The target is a 2Fe-2S iron-sulfur cluster binding domain-containing protein from Pseudomonadota.

Target sequence: MPTIKYIEANGTEHEVEVAVGENLMQAALDNMINGILGDCGGACACATCHCYVDDAWTGKIPAADDVEKDLLDMAVDPQENSRLACQIIVSEDMDGLTLRLPESQF

Starting nanobody, numbered sequentially rather than by an antibody scheme: QVQLVESGGGLVQAGDSLRLSCAASGRTDSLVLMGWFRQAPGKERERVASILVIEGPTDYADSVKGRFTISRDNAKRTLYLQMNTLKPEDTAVYYCAAVDSDNELYWGQGTQVTVSS

Structure prediction before any mutation:
């Protein structure tokens, strides 16, 4: 299982093993990692799972599609490396993938 | 399908207030996030304010904090933007936006706000 690294806005680091096929928002919630809201009406279908992909990784994972890019405009403090964690599905080549979490989703 | 219709725009003087309304119709029970955007001529569209529909926190662009307030009347399915202490730089077409639980993004047609000095 790939190991994913989450860095909270306060600098707290979490390394979690995530099964291939799981999304990164759900993995954060299952491990009680602060900084992602998974309950925007009971689903990860809104811009409340915003995260920043570490620059070393932005070219190594599938890029956001146009729908995700439009939804990121609704997120708080979007940047060029912004993604919705629910849209990042773990694959075998993601061992060591690093995400930084914003100070707040709202 | 969700339809969004903005109203309440107009020509006002600097320092005045306006209240924008966005009436939502159609399958509105699935909406999870709503917001106001604006676009001045020759500029990029920018987010002004947003609200999570279910007892949600709000967020504002820095340029409008303390002056603008987003709110929603769930019974009327209407989103509001109260704009106080308007400045000429607030001149833009204002758009209502909404996201449903399937990540569909909906836009209104816009309402013009013009603030003269």
């Amino acid at each position: 299982m790939p190991t994913i690294k989450y860095i909270e806005a306060n600098g707290t680091e979490h390394e979690v093993e995530v099964a291939v096929g799981e999304n990164l928002m759900q993995a954060a919630l299952d491990n009680m990692i602060n900084g992602i809201l998974g309950d925007c009406g009971g689903a990860c279908a809104c811009a409340t799972c915003h995260c920043y992909v570490d620059d070393a990784w932005t070219g190594k994972i599938p890029a956001a599609d146009d729908v995700e890019k439009d939804l990121l405009d609704m997120a708080v403090d979007p940047q060029e490396n912004s993604r919705l964690a629910c849209q990042i599905i773990v694959s075998e080549d993601m061992d060591g993938l690093t995400l930084r979490l914003p100070e707040s989703q709202f | 399908q969700v339809q969004l219709v903005e109203s309440g725009g107009g020509l006002v003087q600097a320092g005045d207030s306006l209240r924008l309304s966005c009436a939502a119709s159609g399958r509105t029970d699935s909406l999870v996030l709503m917001g106001w955007f604006r676009q001045a001529p020759g500029k990029e569209r920018e987010r002004v304010a947003s609200i999570l529909v279910i007892e949600g926190p709000t967020d504002y662009a820095d340029s409008v904090k303390g002056r603008f307030t987003i709110s929603r009347d769930n019974a009327k399915r209407t989103l509001y933007l109260q704009m106080n202490t308007l400045k000429p730089e607030d001149t833009a077409v204002y758009y209502c936006a909404a996201v449903d639980s399937d990540n569909e993004l909906y836009w209104g047609q816009g309402t013009q706000v013009t603030v003269s000095s």

None of these binders has been made or assayed, so every structure and binding effect is a prediction.

## Design 1

With L33F/S50L/L52N/V99L, predicted binding comes out weaker than for the starting nanobody, which serves as the first template. In that template, binder L33, S50 and L52 gather around target F106. L33 also meets target M74, L52 meets target T48, and binder V99 lies against target L71 and M74. The variant has no reliable pose. Enlarging three side chains while making L52 polar may spoil the fit to this hydrophobic surface.

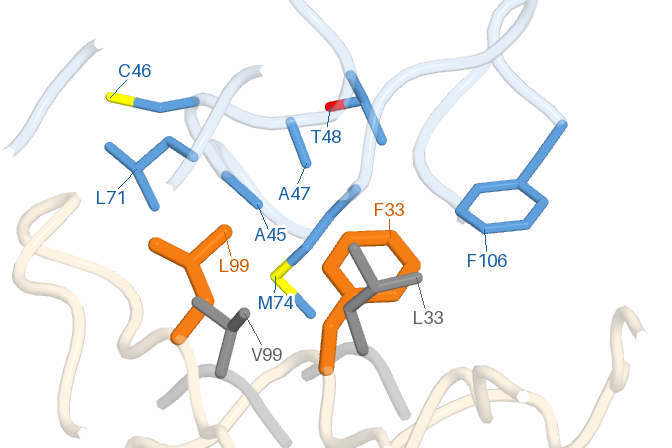
L33F and V99L near target L71, M74 and F106, with old side chains in gray, new ones in orange and target residues in blue. In every panel, a dashed line is a polar contact in that particular model; some don't hold up in repeat predictions, and the text doesn't count them.

## Design 2

Once P57A/A97V/S101E/N103W is introduced, the modelled interaction with the target strengthens. In CDR3, binder N103 touches target A45 and L71 and hydrogen-bonds to the backbone of target C46. W103 gives up that bond but also reaches target V67, E68, L84, C86 and Q87. Its broad indole ring plausibly fills a largely nonpolar site that asparagine only partly covers.

Binder V97 gains a contact with target M74, A57 keeps the proline's contact with target F106, and E101, like the serine, only grazes target A45. Elsewhere, binder V32 now reaches target C46, and S50 hydrogen-bonds to the target M74 backbone. The credit cannot be divided, and all four mutations enter the template.

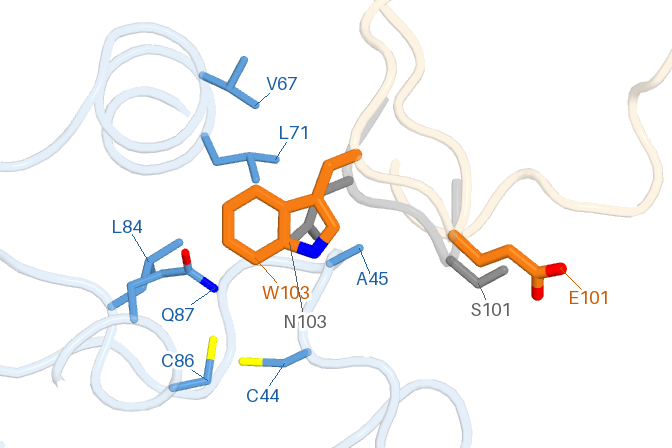
N103W and S101E with target A45, V67, L71, L84, C86 and Q87.

## Design 3

V32L/I54Y: predicted binding deteriorates sharply versus the template. Binder V32 in CDR1 sits against the target loop at C40, A45 and C46, while I54 in CDR2 only brushes target C40. Both replacements are larger, and the model cannot place the variant with confidence. There may be little spare room beside this loop. The template stays.

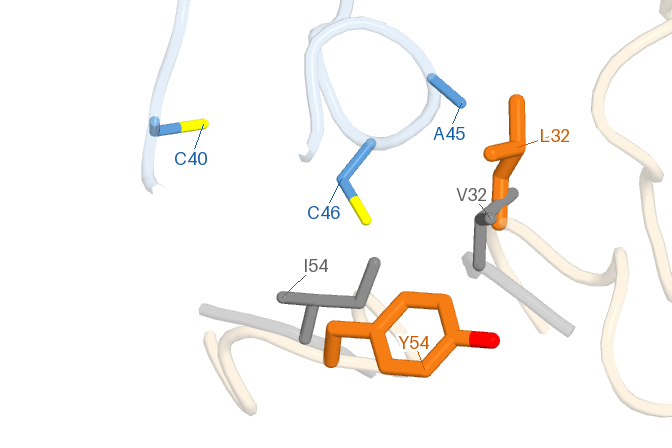
V32L and I54Y beside target C40, A45 and C46.

## Design 4

In the L52R/L105R variant, predicted recognition of the target is far poorer than in the template. Binder L52 in CDR2 nestles against target C46, T48 and F106, and L105 in CDR3 rests on target D70. An arginine might be expected to pair with that aspartate, but no dependable pose emerges. Burying a charge at binder position 52 could outweigh any such gain. Neither arginine is kept.

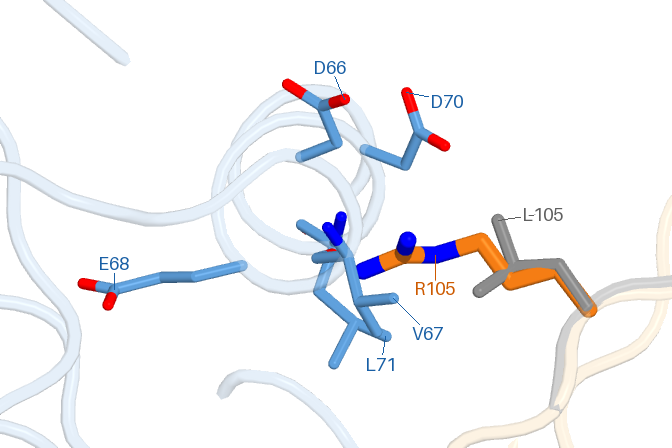
L105R, overlaid on the template's pose, near target E68, D70 and L71.

## Design 5

With L52F/E55D/T58V/L105M, computed binding comes out much weaker than for the template. Binder L52 and L105 both stay hydrophobic but change shape. E55, which touches target C40 and lies near the like-charged target D39, becomes shorter but stays negative, and T58 has only marginal contact with target F106. The variant's placement is uncertain. A rigid phenyl ring may fit poorly where binder L52 meets target C46, T48 and F106. All four mutations are dropped.

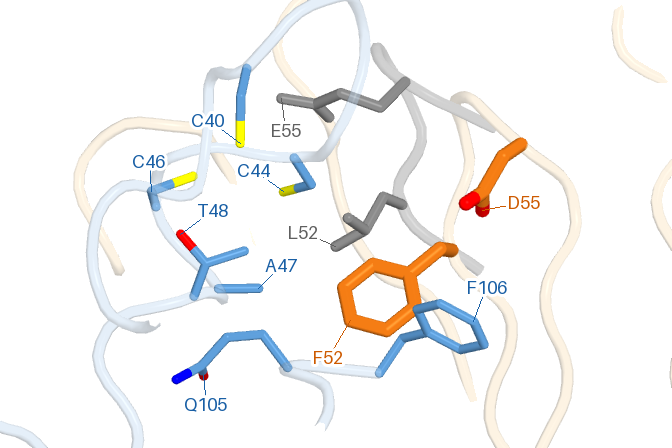
L52F and E55D with target C40, C46, T48 and F106.

## Design 6

Once V32T/L105F is introduced, the predicted interaction between binder and target strengthens. Binder V32 touches target C40, A45 and C46, whereas T32 keeps the C40 contact and hydrogen-bonds to the A45 backbone. Threonine is about the size of valine, so it can offer the loop a hydroxyl without adding bulk. Binder F105 keeps the leucine's contact with target D70 and extends to L71, covering more of that helix. Either change could account for the gain, and both join the template.

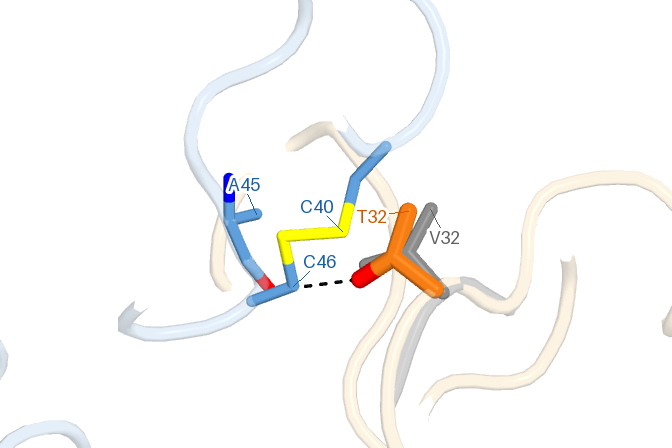
V32T against target C40, A45 and C46.

## Design 7

S50V/I54W/W103H/F105T: modelled binding falls far below that of the template. Binder S50 hydrogen-bonds to the target M74 backbone, and valine has no hydroxyl to offer there. H103 and T105 are smaller and more polar than the aromatic residues covering target V67, D70 and L71, while W54 adds bulk near target C40 and G41. With no trustworthy pose, the cause stays open, though lost CDR3 packing is a plausible part. The template is unchanged.

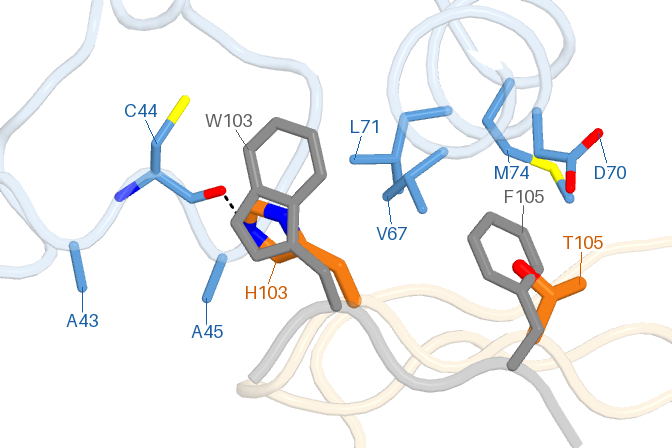
W103H and F105T with target A45, V67, D70 and L71.

## Design 8

In the L52K/T58V/D59E/V97D variant, recognition is predicted to be much poorer than in the template. Two nonpolar binder residues become charged: L52, by target C46, T48 and F106, and V97, by target M74. Binder D59, which lies against target V76 and F106, grows longer, and the peripheral T58 loses its hydroxyl. No convincing complex forms in the model, possibly because burying charges against these uncharged residues costs them their hydration. Nothing is carried forward.

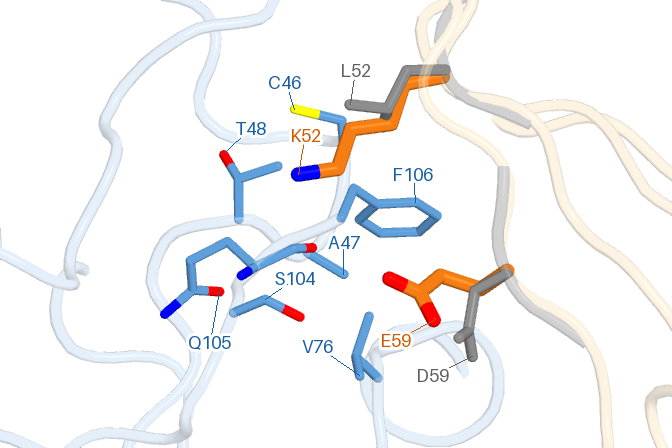
L52K and D59E, superposed on the template's pose, near target T48, V76 and F106.

## Design 9

With E101S/W103N, predicted binding comes out weaker than for the template. Both binder positions return to their starting residues. Position 101 stays at the fringe near target A43, but N103 retains only target V67, losing the tryptophan's contacts with A45, E68, L71, L84, C86 and Q87. The hydrogen bond from binder T32 to target A45 also disappears. The contacts point to the missing indole as the main cause, although it is not changed alone. E101 and W103 stay.

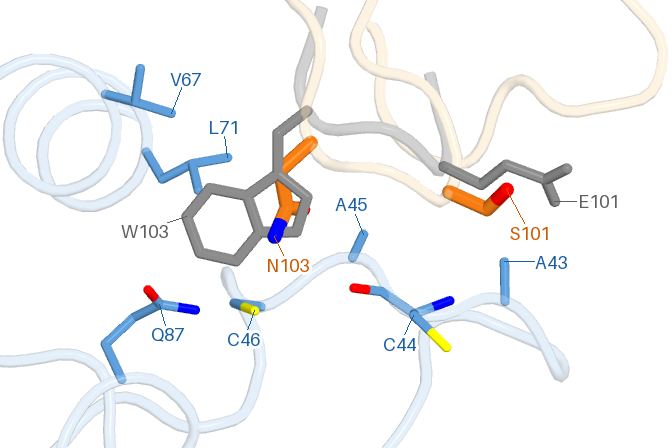
W103N and E101S with target A43, A45, V67, L71 and Q87.

## Design 10

Once T32V/S50N/D100N/F105A is introduced, the computed interaction weakens greatly. Binder T32 and S50, which hydrogen-bond to the target backbone at A45 and M74, are both replaced. Alanine removes the ring that binder F105 lays on target D70 and L71, while D100 only skims target A45. The pose becomes unreliable. Earlier templates accommodate V32, so that reversion alone seems unlikely to explain so large a drop. The template is retained.

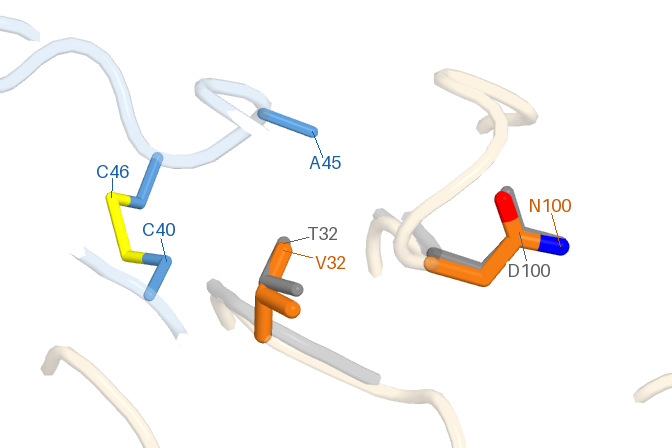
T32V and D100N, placed on the template's pose, beside target C40, A45 and C46.

## Design 11

L52H/E55D: binding is predicted to deteriorate steeply versus the template. Histidine puts a polar ring where binder L52 meets target C46, T48 and F106, and aspartate shortens the binder side chain that touches target C40. The model finds no secure pose. Position 52 is a recurring suspect, but E55D also appears in design 5, so its share cannot be excluded. Both mutations are set aside.

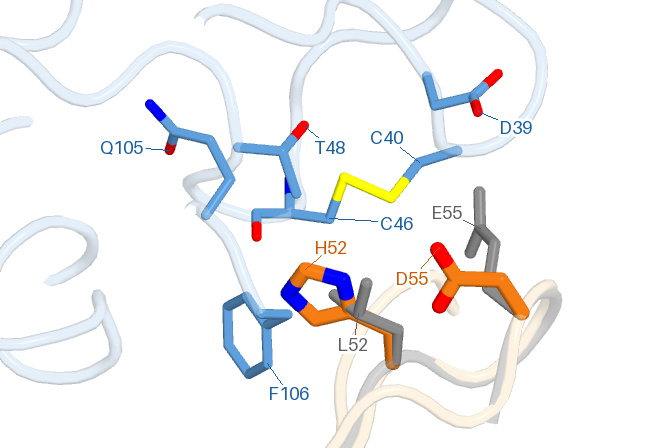
L52H and E55D, overlaid on the template's pose, with target D39, C40, T48 and F106.

## Design 12

In the L52S/D59Y/W103F variant, modelled recognition is far poorer than in the template. Serine removes most of binder L52's nonpolar surface, and tyrosine adds bulk where binder D59 meets target V76 and F106. F103 remains aromatic but is smaller than the indole that spans target A45 to Q87. Both ends of the interface are disturbed and the pose is unresolved, so phenylalanine cannot be judged separately. The template stands.

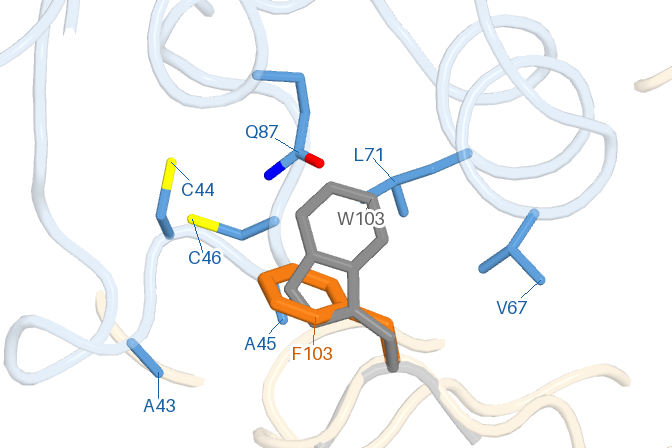
W103F, superposed on the template's pose, near target A45, V67, L71 and Q87.

## Design 13

With T58A/D100N/D102Y, predicted binding comes out stronger than for the template. Binder position 58 still only grazes target F106, position 100 still only grazes target A45, and position 102 has no consistent target contact before or after. These contacts do not explain the gain.

Removing two negative charges may suit an acidic target, or CDR3 may settle differently: in this model, binder W103 also touches target C44 and hydrogen-bonds to the target A43 backbone. D100N is in design 10 too, which shows how companion mutations can obscure a change's effect. All three enter the template.

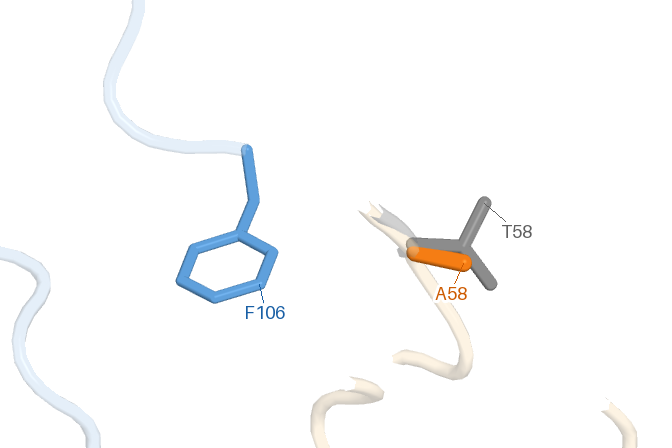
T58A next to target F106.

## Design 14

Once L33K/M34V/W103A is introduced, the predicted interaction weakens drastically. Lysine brings a charge to where binder L33 touches target C46 and M74, and the neighbouring binder M34 has little contact to lose. Alanine strips away the W103 ring, the source of the binder's most extensive packing. No credible pose remains, and the change at either 33 or 103 could be responsible. The template is kept.

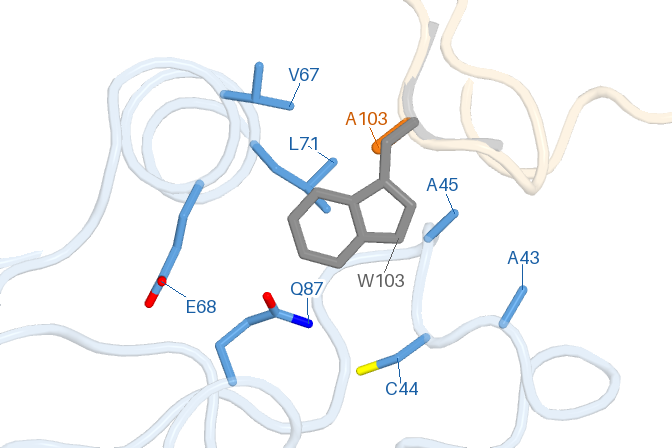
W103A, placed on the template's pose, with target A43, A45, V67, L71 and Q87.

## Design 15

T32G/G35N/S50L/V97I: computed binding drops far below that of the template. Glycine removes the binder T32 side chain from target A45. The other three mutations add volume around target M74, which binder G35 brushes, S50 hydrogen-bonds to and V97 rests against. The variant cannot be positioned reliably, perhaps because the space around this methionine becomes crowded. None of the four is adopted.

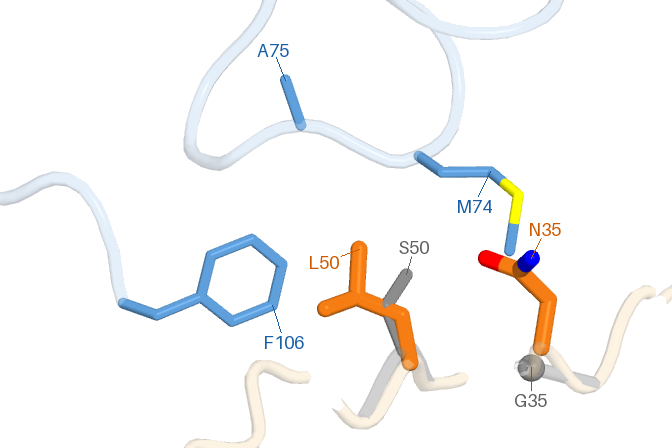
S50L and G35N, overlaid on the template's pose, near target M74, A75 and F106.

## Design 16

In the L33I/E101N/W103N variant, predicted recognition is much poorer than in the template. Binder I33 keeps the leucine's contacts with target C46 and M74 and adds F106, while position 101 remains marginal. Binder N103 reaches only target V67 and L71, losing the hydrogen bond to A43 and the rest of the tryptophan's packing. As in design 9, the loss is most readily attributed to removing the indole. The template stays.

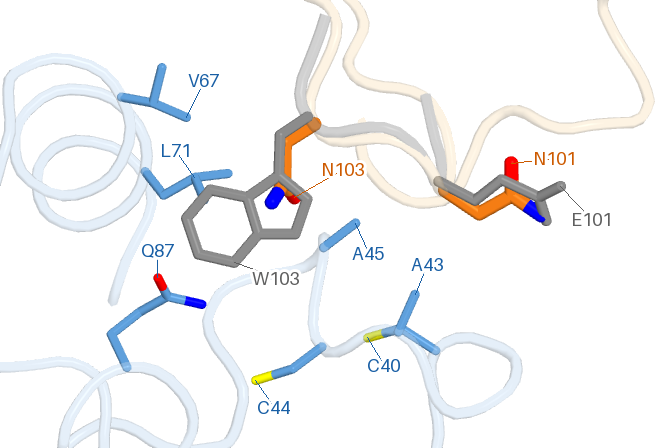
W103N and E101N with target A43, C44, A45, V67, L71 and Q87.

## The resulting binder

The best overall is design 13, which carries V32T/P57A/T58A/A97V/D100N/S101E/D102Y/N103W/L105F. It is predicted to bind far better than the starting nanobody, with moderate confidence in the modelled interface.

Final sequence: QVQLVESGGGLVQAGDSLRLSCAASGRTDSLTLMGWFRQAPGKERERVASILVIEGAADYADSVKGRFTISRDNAKRTLYLQMNTLKPEDTAVYYCVAVNEYWEFYWGQGTQVTVSS

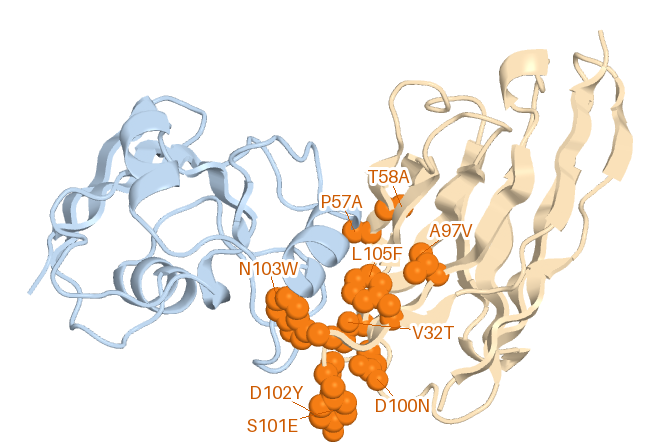
The whole final complex, with the target in pale blue, the binder in pale orange and side chains that differ from the start as orange spheres.

## What this target wants

The predictions favor tryptophan at binder position 103, between the target's A43–A45 loop and its V67, E68, L71, L84, C86 and Q87. Next to it, they favor phenylalanine at binder 105 over target D70 and L71, with valine at binder 99 also on L71. Target M74 is enclosed by the binder's aliphatic L33 and V97 and its framework F37 and R47. Target F106 is met by binder S50, L52, A57 and D59.

Small hydroxyl-bearing residues are favored where the target's backbone is within reach: binder T32 at target A45, and binder S50 at target M74. Binder positions 58 and 100–102 contribute little direct contact and accept some change.

The predictions argue against shrinking binder W103, enlarging S50, adding bulk at 32 and 54 together, or putting charges at 33, 52 or 97. Every variant that replaces binder L52 fares worse, whether the substitute is polar, charged or aromatic. Because mutations always come in groups here, these preferences are inferences from recurring patterns and contacts.